# Minibinder variants against a Bacteroidales HEPN domain-containing protein

The target was a HEPN domain-containing protein from Bacteroidales.

Target sequence: MNDELRKEIIQYRMESAEALLKEIDSHINNGFYNTAVNRMYYACFYSVSALLLHHLVDGVKTHEGVRQMFGKHFVTTGLLPKDFGKFYTILFARRSAADYEDFLNYDEQSVRELQPKTEAFIKAVHNLINK

Starting binder sequence: GEKEKMKIAKEALEASEKFMRKAAKLEKEVEEMELGEWDKILKKLLKVFADFANKLMELIKRFEKVNGPNAKENLFIMVNELRQ

Modelled complex:
């Protein structure tokens, strides 16, 4: 993959993460708490996917591969705080029940507590990419 | 009948509440655990999610026998009504 295409894909993934982040207030305000949590995961996932590509960790094709490589390259190394690794792990686990999340009883407060963590995560990834 | 639909909906509500308690407890443990142990907690979380998914699949199949098509959506509606 040439550098120009790689930069375009990184930008697209970061823009996708930011777009999902901007939707979260609307989902929470409309009572779509499961959707809000889903969008938080995918916002983080797209930002991590951009970060991995920026560091030339290519060929990662699965959600589990992205999680493992994020932990390996950025959390265990100390480039990002371990709290972001914990947060991503929780969101990753919640994605695994996606077909049945509609039966879950998330309350508004617990979902709103996740939102600033998602924002901080994506901001930290953005800063690391642009470092 | 409707009595069996209500029974299944109550079981689904109970399953979702039990899942939420187990998940919240494990998420709190992740906050308190050392870095080297949270892959272990992830495995526990994934099992809690898998058990919930398996339980709901069982209930949806039972509900389909008495509800017919659209069993998943109609069960979800009933579970949400019970939460009110």
């Amino acid at each position: 993959m040439n550098d120009e295409l790689r930069k375009e894909i990184i930008q697209y993934r970061m823009e996708s993460a930011e777009a999902l982040l901007k939707e979260i207030d609307s989902h929470i305000n409309n009572g779509f708490y499961n959707t809000a949590v889903n969008r938080m995961y995918y916002a983080c996932f797209y930002s991590v996917s951009a970060l991995l590509l920026h560091h030339l960790v290519d060929g990662v094709k699965t959600h589990e591969g992205v999680r493992q490589m994020f932990g390996k390259h950025f959390v265990t190394t100390g480039l990002l705080p371990k709290d972001f690794g914990k947060f991503y792990t929780i969101l990753f686990a919640r994605r695994s029940a996606a077909d049945y999340e509609d039966f879950l009883n998330y309350d508004e407060q617990s979902v709103r507590e996740l939102q600033p963590k998602t924002e901080a995560f994506i901001k930290a990834v953005h800063n690391l990419i642009n470092k | 009948g409707e009595k069996e639909k209500m029974k299944i909906a109550k079981e689904a509500l109970e399953a979702s509440e039990k899942f939420m308690r187990k998940a919240a407890k494990l998420e709190k443990e992740v906050e308190e655990m050392e870095l080297g142990e949270w892959d272990k907690i992830l495995k526990k979380l994934l099992k809690v999610f898998a058990d919930f998914a398996n339980k709901l699949m069982e209930l949806i199949k039972r509900f389909e026998k008495v509800n017919g098509p659209n069993a998943k959506e109609n069960l979800f509606i009933m579970v949400n009504e019970l939460r009110q």

All structures and binding effects described here were predicted by computation, not measured in a laboratory.

## Methionine in place of Leu56

The binder's Leu56, on helix 2, lay against target Tyr100 and Phe103. Introduced into this binder, methionine was a neutral change for predicted binding. It reached both rings, apparently doing the same hydrophobic job, although binder Asp39 lost its salt bridge to target Arg67. The starting design remained the baseline.

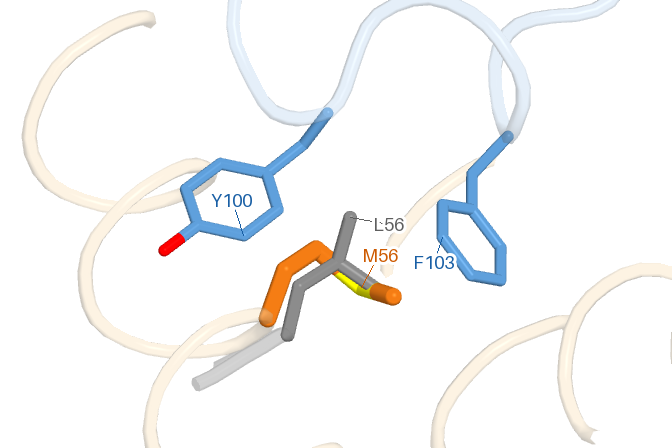
Methionine (orange) in place of binder Leu56 (gray), with target Tyr100 and Phe103 in blue. Here and below, any dashes link polar atoms that lie close in one sampled model; the text follows the consensus of the predictions, so the two can differ.

## Methionine in place of Val79

On helix 3, binder Val79 touched target Phe103. With methionine there, the modelled interaction was undisturbed. The longer side chain kept that contact, and binder Phe52 also reached the ring, but the added packing seemed to offer little. Valine stayed.

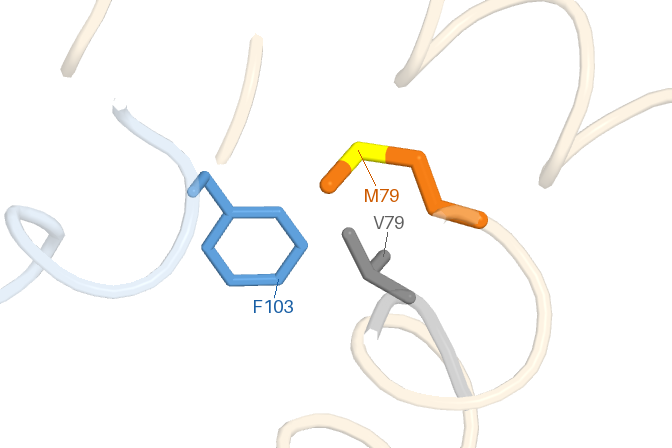
Methionine in place of binder Val79, beside target Phe103.

## Mutations at Asp39, Ala53, Val79 and Arg83

This variant put tyrosine in place of Asp39, methionine in place of Ala53, tryptophan in place of Val79 and phenylalanine in place of Arg83. The first three had met target Arg67, Tyr100 and Phe103, respectively, while Arg83 had touched target Asn105 and hydrogen-bonded to the Phe103 backbone.

I looked at the four together, and the predicted call was reduced binding. No reliable pose emerged. Crowding or lost polar bonds may have contributed, but no single mutation could be blamed. None was kept.

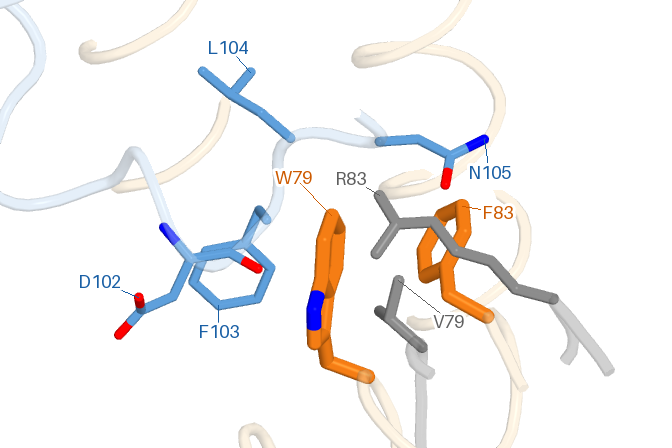
Phenylalanine in place of binder Arg83 and tryptophan in place of Val79, laid onto the baseline pose beside target Asp102, Phe103, Leu104 and Asn105.

## Glutamine in place of Leu35

Binder Leu35, early in helix 2, rested on target Val75. My read on glutamine was probably no real difference in predicted affinity. It touched target Val75 and Thr76, suggesting that its carbon stem could stand in for leucine. The baseline was unchanged.

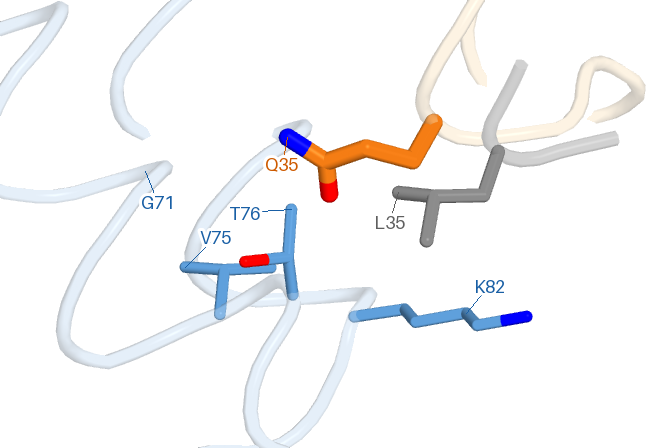
Glutamine in place of binder Leu35, near target Val75, Thr76 and Lys82.

## Tyrosine in place of Phe76

Binder Phe76, on helix 3, contacted target Asp102 and Phe103. The thing to know about tyrosine here was that it left the computed interaction alone. It kept both contacts, and its hydroxyl apparently added nothing useful. It was not carried forward.

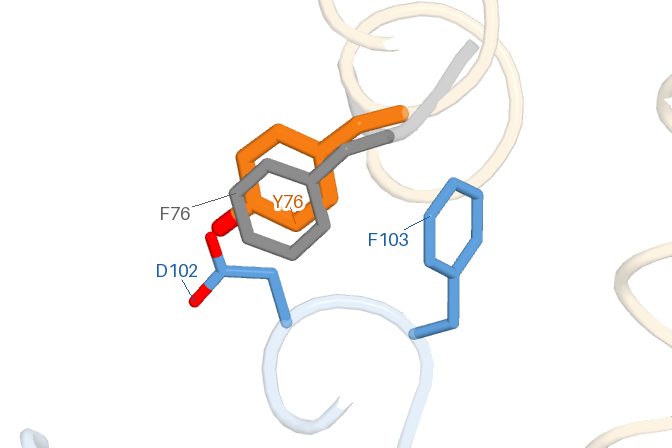
Tyrosine in place of binder Phe76, with target Asp102 and Phe103.

## Isoleucine in place of Phe52

Binder Phe52, on helix 2, leaned on target Leu104. Introduced here, isoleucine was neutral for predicted binding. It still reached Leu104, though binder Phe19 no longer did, so an aromatic ring seemed unnecessary at position 52. The baseline stood.

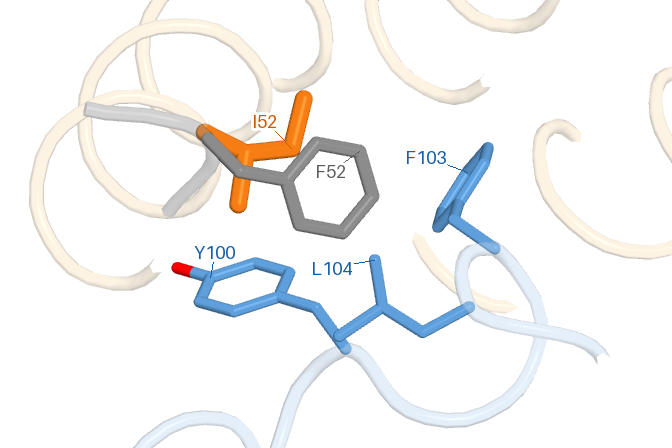
Isoleucine in place of binder Phe52, near target Tyr100, Phe103 and Leu104.

## Mutations at Met20, Phe49, Leu56 and Phe76

The binder received phenylalanine in place of Met20, aspartate in place of Phe49, valine in place of Leu56 and tyrosine in place of Phe76. Met20 had touched target Leu104 and Tyr106, and Phe49 had covered target Ala93, Arg94 and Ala97. The other two had shared target Phe103.

Due to these mutations, the predicted interaction was undermined, and they were dropped. The binder could not be placed with confidence. Tyrosine alone had been neutral. A charged aspartate facing two alanines was a plausible culprit, but it was not tested separately.

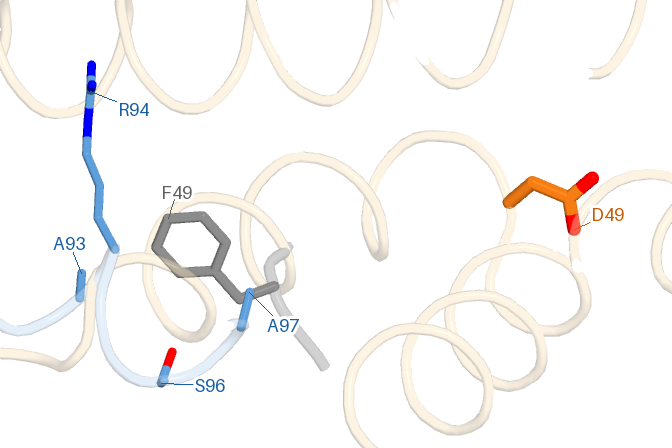
Aspartate in place of binder Phe49, laid onto the baseline pose beside target Ala93, Arg94, Ser96 and Ala97.

## Valine in place of Met57

Binder Met57, on helix 2, only grazed target Tyr100. I looked at valine there, and the predicted call was no effect on binding. Valine settled against the ring, but the extra contact was apparently too minor to matter. Methionine stayed.

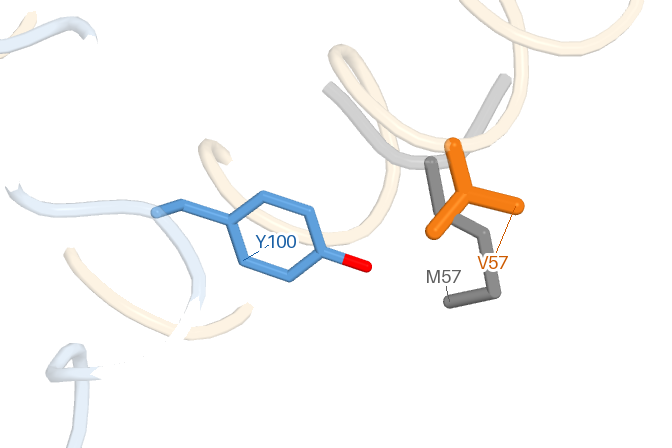
Valine in place of binder Met57, beside target Tyr100.

## Alanine in place of Met33

Binder Met33, in the loop between helices 1 and 2, hardly reached target Lys86. My read on alanine was probably a gain in predicted affinity. Its own contact was just as marginal, but binder Glu31 now rested on target Ile90. Removing the long side chain may have let the end of helix 1 settle. This variant became the baseline.

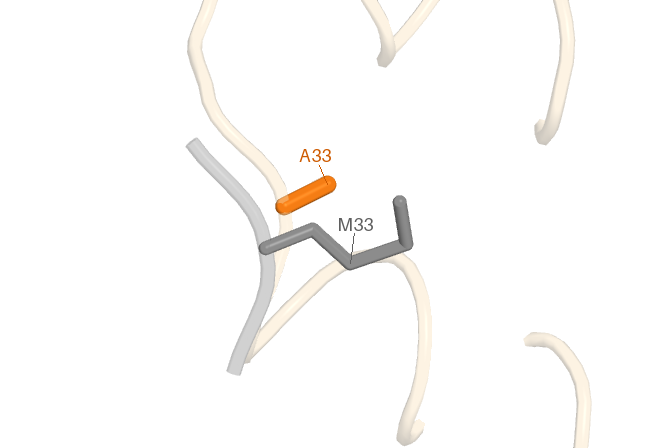
Alanine in place of binder Met33, with no target residue close enough to draw.

## Glutamine in place of Val30

Binder Val30, on helix 1, sat among target Lys86, Thr89 and Ile90. The thing to know about glutamine here was that it greatly weakened the modelled interaction. There was no dependable pose to inspect, but a longer, polar side chain probably fitted poorly where compact valine had packed. Valine was retained.

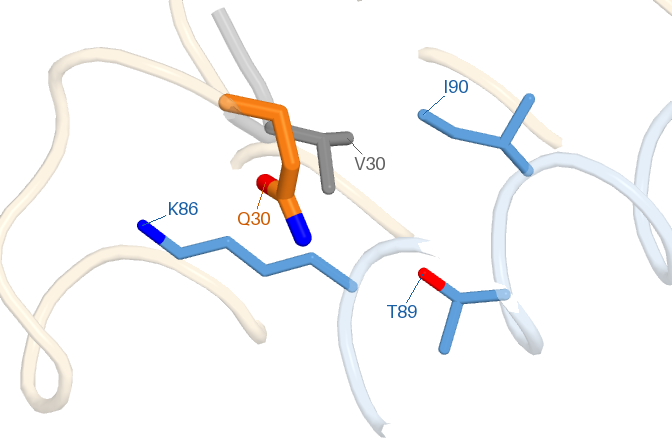
Glutamine in place of binder Val30, with target Lys86, Thr89 and Ile90.

## Mutations at Glu31, Ala33, Lys72 and Leu75

This variant had lysine in place of Glu31, isoleucine in place of Ala33, serine in place of Lys72 and methionine in place of Leu75. Glu31 had touched target Ile90 and bonded through its backbone to target Lys86, which Ala33 skimmed. Lys72 had hydrogen-bonded to the target's Asp99 backbone, and Leu75 had met target Phe103.

Introduced together, these were a large setback for predicted binding and were discarded. The bound arrangement was uncertain. Added positive charge near target Lys86 and renewed loop bulk were possible causes, neither one isolated.

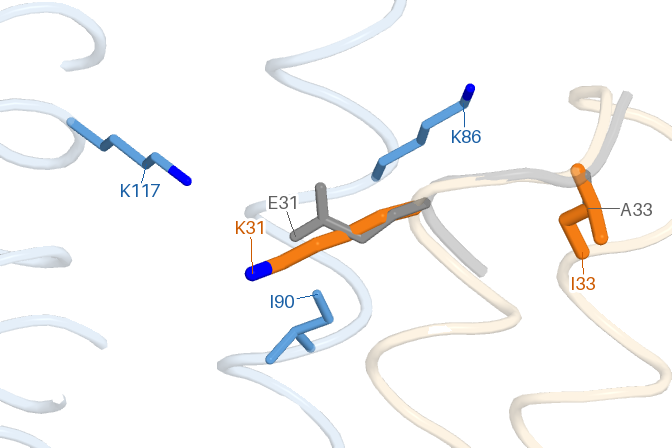
Lysine in place of binder Glu31 and isoleucine in place of Ala33, near target Lys86, Ile90 and Lys117.

## Valine in place of Trp38

Binder Trp38, on helix 2, spread across target Val75, Lys82, Gly85 and Lys86. Due to the mutation to valine, the predicted interaction was greatly reinforced. Valine touched target Thr89, binder Leu35 shifted from target Thr76 to Val75, and the binder's Ala33 backbone gained a hydrogen bond to target Lys86. Despite its broad contact, the bulky indole may have kept this end of the binder from seating well. This became the baseline.

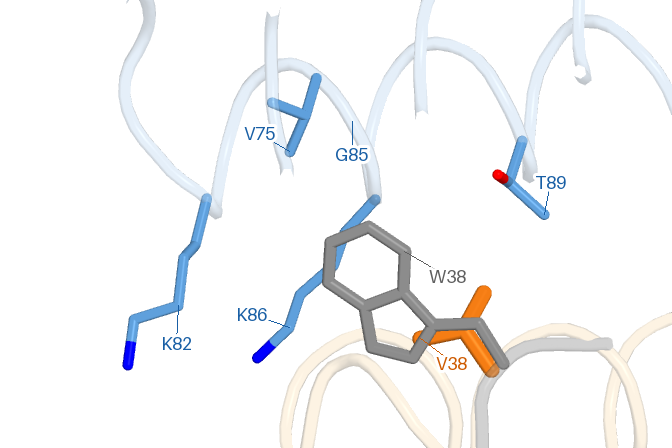
Valine in place of binder Trp38, with target Val75, Lys82, Gly85, Lys86 and Thr89.

## Mutations at Phe19, Phe49, Met57 and Phe76

The binder took valine in place of Phe19, tyrosine in place of Phe49, aspartate in place of Met57 and alanine in place of Phe76. Phe19 had touched target Leu104, and Phe49 target Ala93, Arg94 and Ala97. Met57 had brushed target Tyr100, while Phe76 had met target Asp102 and Phe103.

I looked at the set, and the predicted call was enhanced binding. Binder Tyr49 kept the old contacts, Val19 scarcely reached Leu104, and Ala76 retained only Phe103. Binder Asp57 hydrogen-bonded to target Tyr100, binder Lys72 lay against that ring, and binder Asn80 bonded to the target's Asp102 backbone. The new polar bonds may have helped, but credit could not be divided. All four mutations entered the baseline.

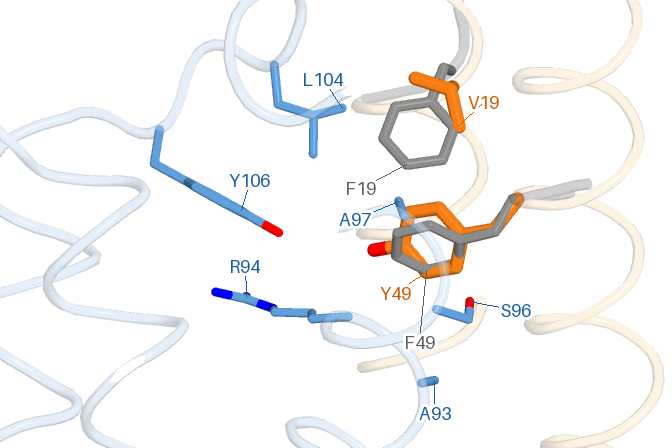
Tyrosine in place of binder Phe49 and valine in place of Phe19, near target Ala93, Arg94, Ala97 and Leu104.

## Mutations at Ala33, Leu35, Asn70 and Ala76

This variant put serine in place of Ala33, aspartate in place of Leu35, glycine in place of Asn70 and leucine in place of Ala76. The Ala33 backbone had bonded to target Lys86, Leu35 had touched target Val75 and Lys82, and Ala76 target Phe103. Asn70, in a loop, had no lasting target contact.

My read was probably a loss in predicted affinity. Binder Ser33 kept the backbone bond, Asp35 formed a salt bridge with target Lys82 but left Val75, and Leu76 added target Asp102. Binder Lys72 lost its Tyr100 packing and Asn80 its hydrogen bond. The losses perhaps outweighed the gains, and the baseline stood.

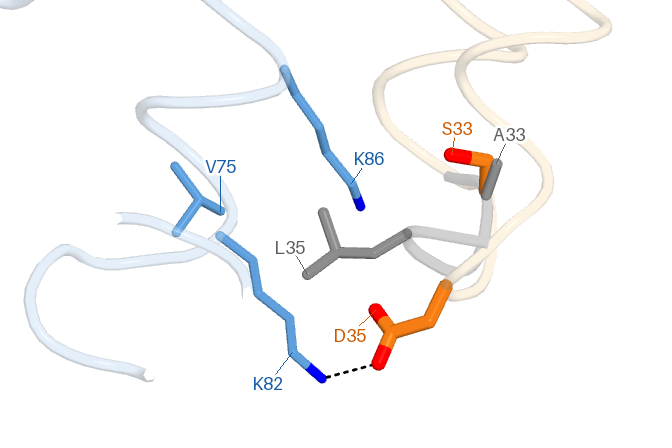
Aspartate in place of binder Leu35 and serine in place of Ala33, with target Val75, Lys82 and Lys86.

## Tyrosine in place of Leu75

Binder Leu75, on helix 3, pressed against target Phe103. The thing to know about tyrosine here was that it weakened the computed interaction. It still touched Phe103, but binder Lys72 came away from target Tyr100, suggesting that the larger ring disturbed nearby packing. Leucine stayed.

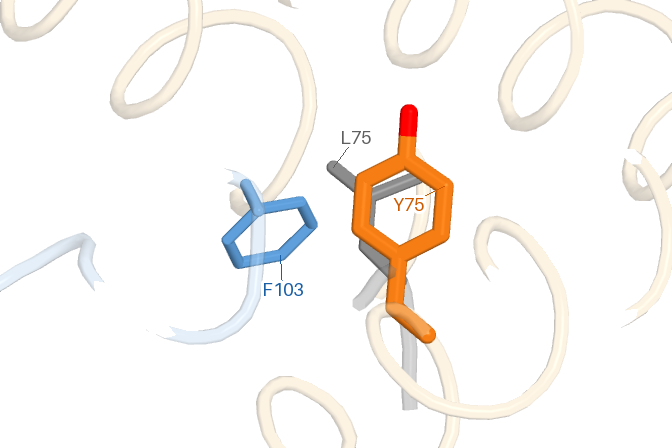
Tyrosine in place of binder Leu75, beside target Phe103.

## Tyrosine in place of Lys72

Binder Lys72, on helix 3, bonded to the target's Asp99 backbone and lay along Tyr100. Introduced here, tyrosine was a neutral change for predicted binding. It touched target Tyr100, Asp102 and Phe103 and hydrogen-bonded to Asp102, while binder Asp57 and Asn80 lost their hydrogen bonds to the target. This looked like an even trade, and lysine was kept.

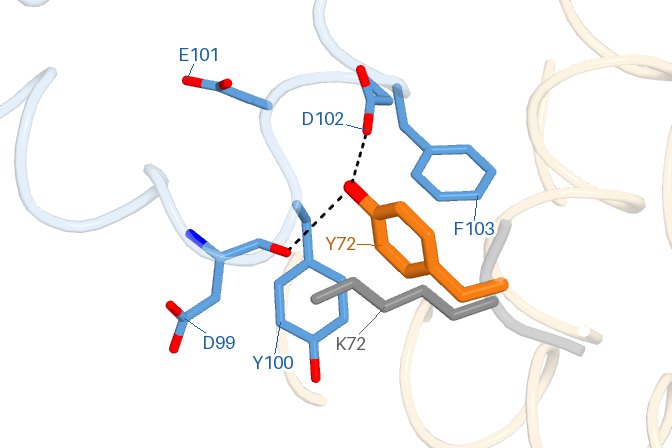
Tyrosine in place of binder Lys72, near target Asp99, Tyr100, Asp102 and Phe103.

## Threonine in place of Asn74

Binder Asn74, on helix 3, made no consistent target contact. With threonine there, the predicted interaction was undisturbed. Although binder Ile60 gained contact with target Phe103, threonine itself stayed out of the interface, which probably explained the tolerance. The baseline was unchanged.

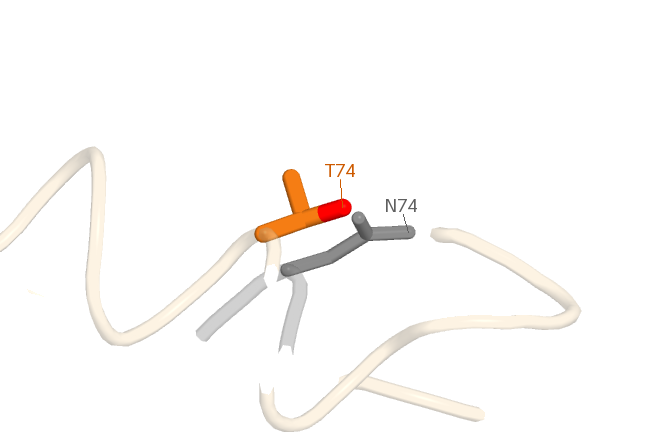
Threonine in place of binder Asn74, with no target residue near enough to show.

## Mutations at Met20, Val30, Val38 and Lys72

The binder received glutamine in place of Met20, tyrosine in place of Val30, glutamine in place of Val38 and phenylalanine in place of Lys72. Met20 had touched target Leu104 and Tyr106, Val30 target Lys86 and Ile90, Val38 target Lys86 and Thr89, and Lys72 target Asp99 and Tyr100.

I looked at the combination, and the predicted call was sharply reduced binding. Binder Gln20 bonded to the target's Asn105 backbone, Tyr30 added target Thr89, and Phe72 met target Tyr100 and Phe103. However, binder Gln38 made almost no contact, Ala33 lost its backbone bond, and Leu35 left target Val75 and Lys82. Enlarging both valines may have unseated this end, though neither mutation was isolated. None of the four was kept.

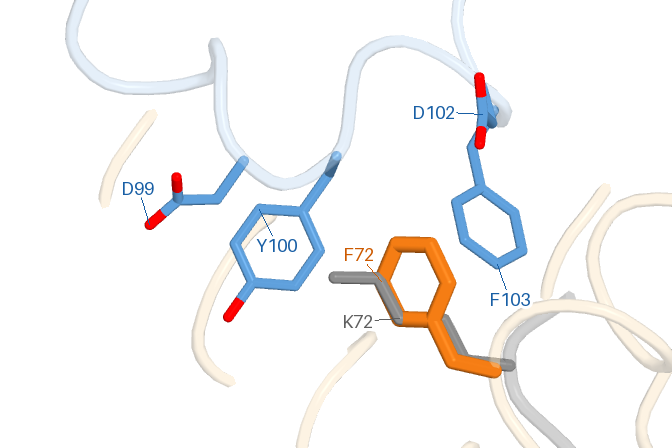
Phenylalanine in place of binder Lys72, with target Asp99, Tyr100, Asp102 and Phe103.

## The resulting design

The best design carried valine in place of Phe19, alanine in place of Met33, valine in place of Trp38, tyrosine in place of Phe49, aspartate in place of Met57 and alanine in place of Phe76. Its predicted binding was far better than the starting design's, and its interface was modelled with confidence.

Final sequence: GEKEKMKIAKEALEASEKVMRKAAKLEKEVEEAELGEVDKILKKLLKVYADFANKLDELIKRFEKVNGPNAKENLAIMVNELRQ

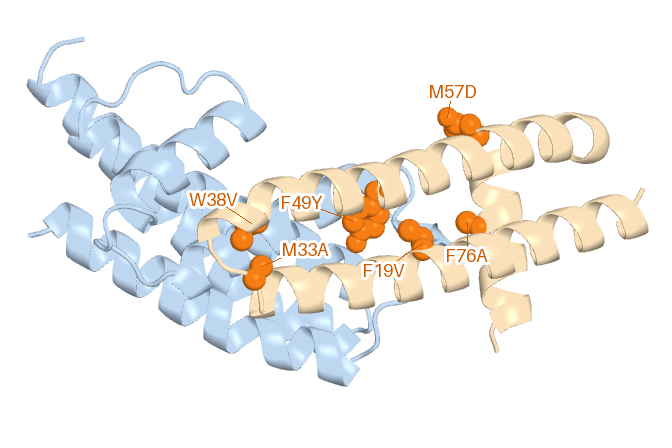
The final complex, with the target pale blue, the binder pale orange and side chains that differ from the start as orange spheres.

## What the predictions favored

Along the target helix from Lys86 to Ala97, the predictions favored compact side chains around the binder's first loop: valine at 30 and 38 and alanine at 33. Binder leucines 42, 45 and 46 and an aromatic ring at 49 covered target Ala93, flanked by salt bridges from binder Glu27 to target Arg94 and binder Asp39 to target Arg67.

At the target loop bearing Tyr100, Phe103 and Leu104, the favored design offered hydrophobic side chains at binder positions 20, 52, 53, 56, 75, 76 and 79. Conservative swaps were tolerated at 52, 56, 76 and 79. Binder Ser16, Lys72, Asn80 and Arg83 hydrogen-bonded to that loop's backbone, and Asp57 to Tyr100.

The clearest things to avoid in the binder were tryptophan at 38, glutamine at 30, methionine at 33 and tyrosine at 75. Aspartate at 35 or 49 and lysine at 31 were suspect only as parts of combinations. Overall, the predictions favored side chains that fitted the available space, and extra contact alone often brought no gain.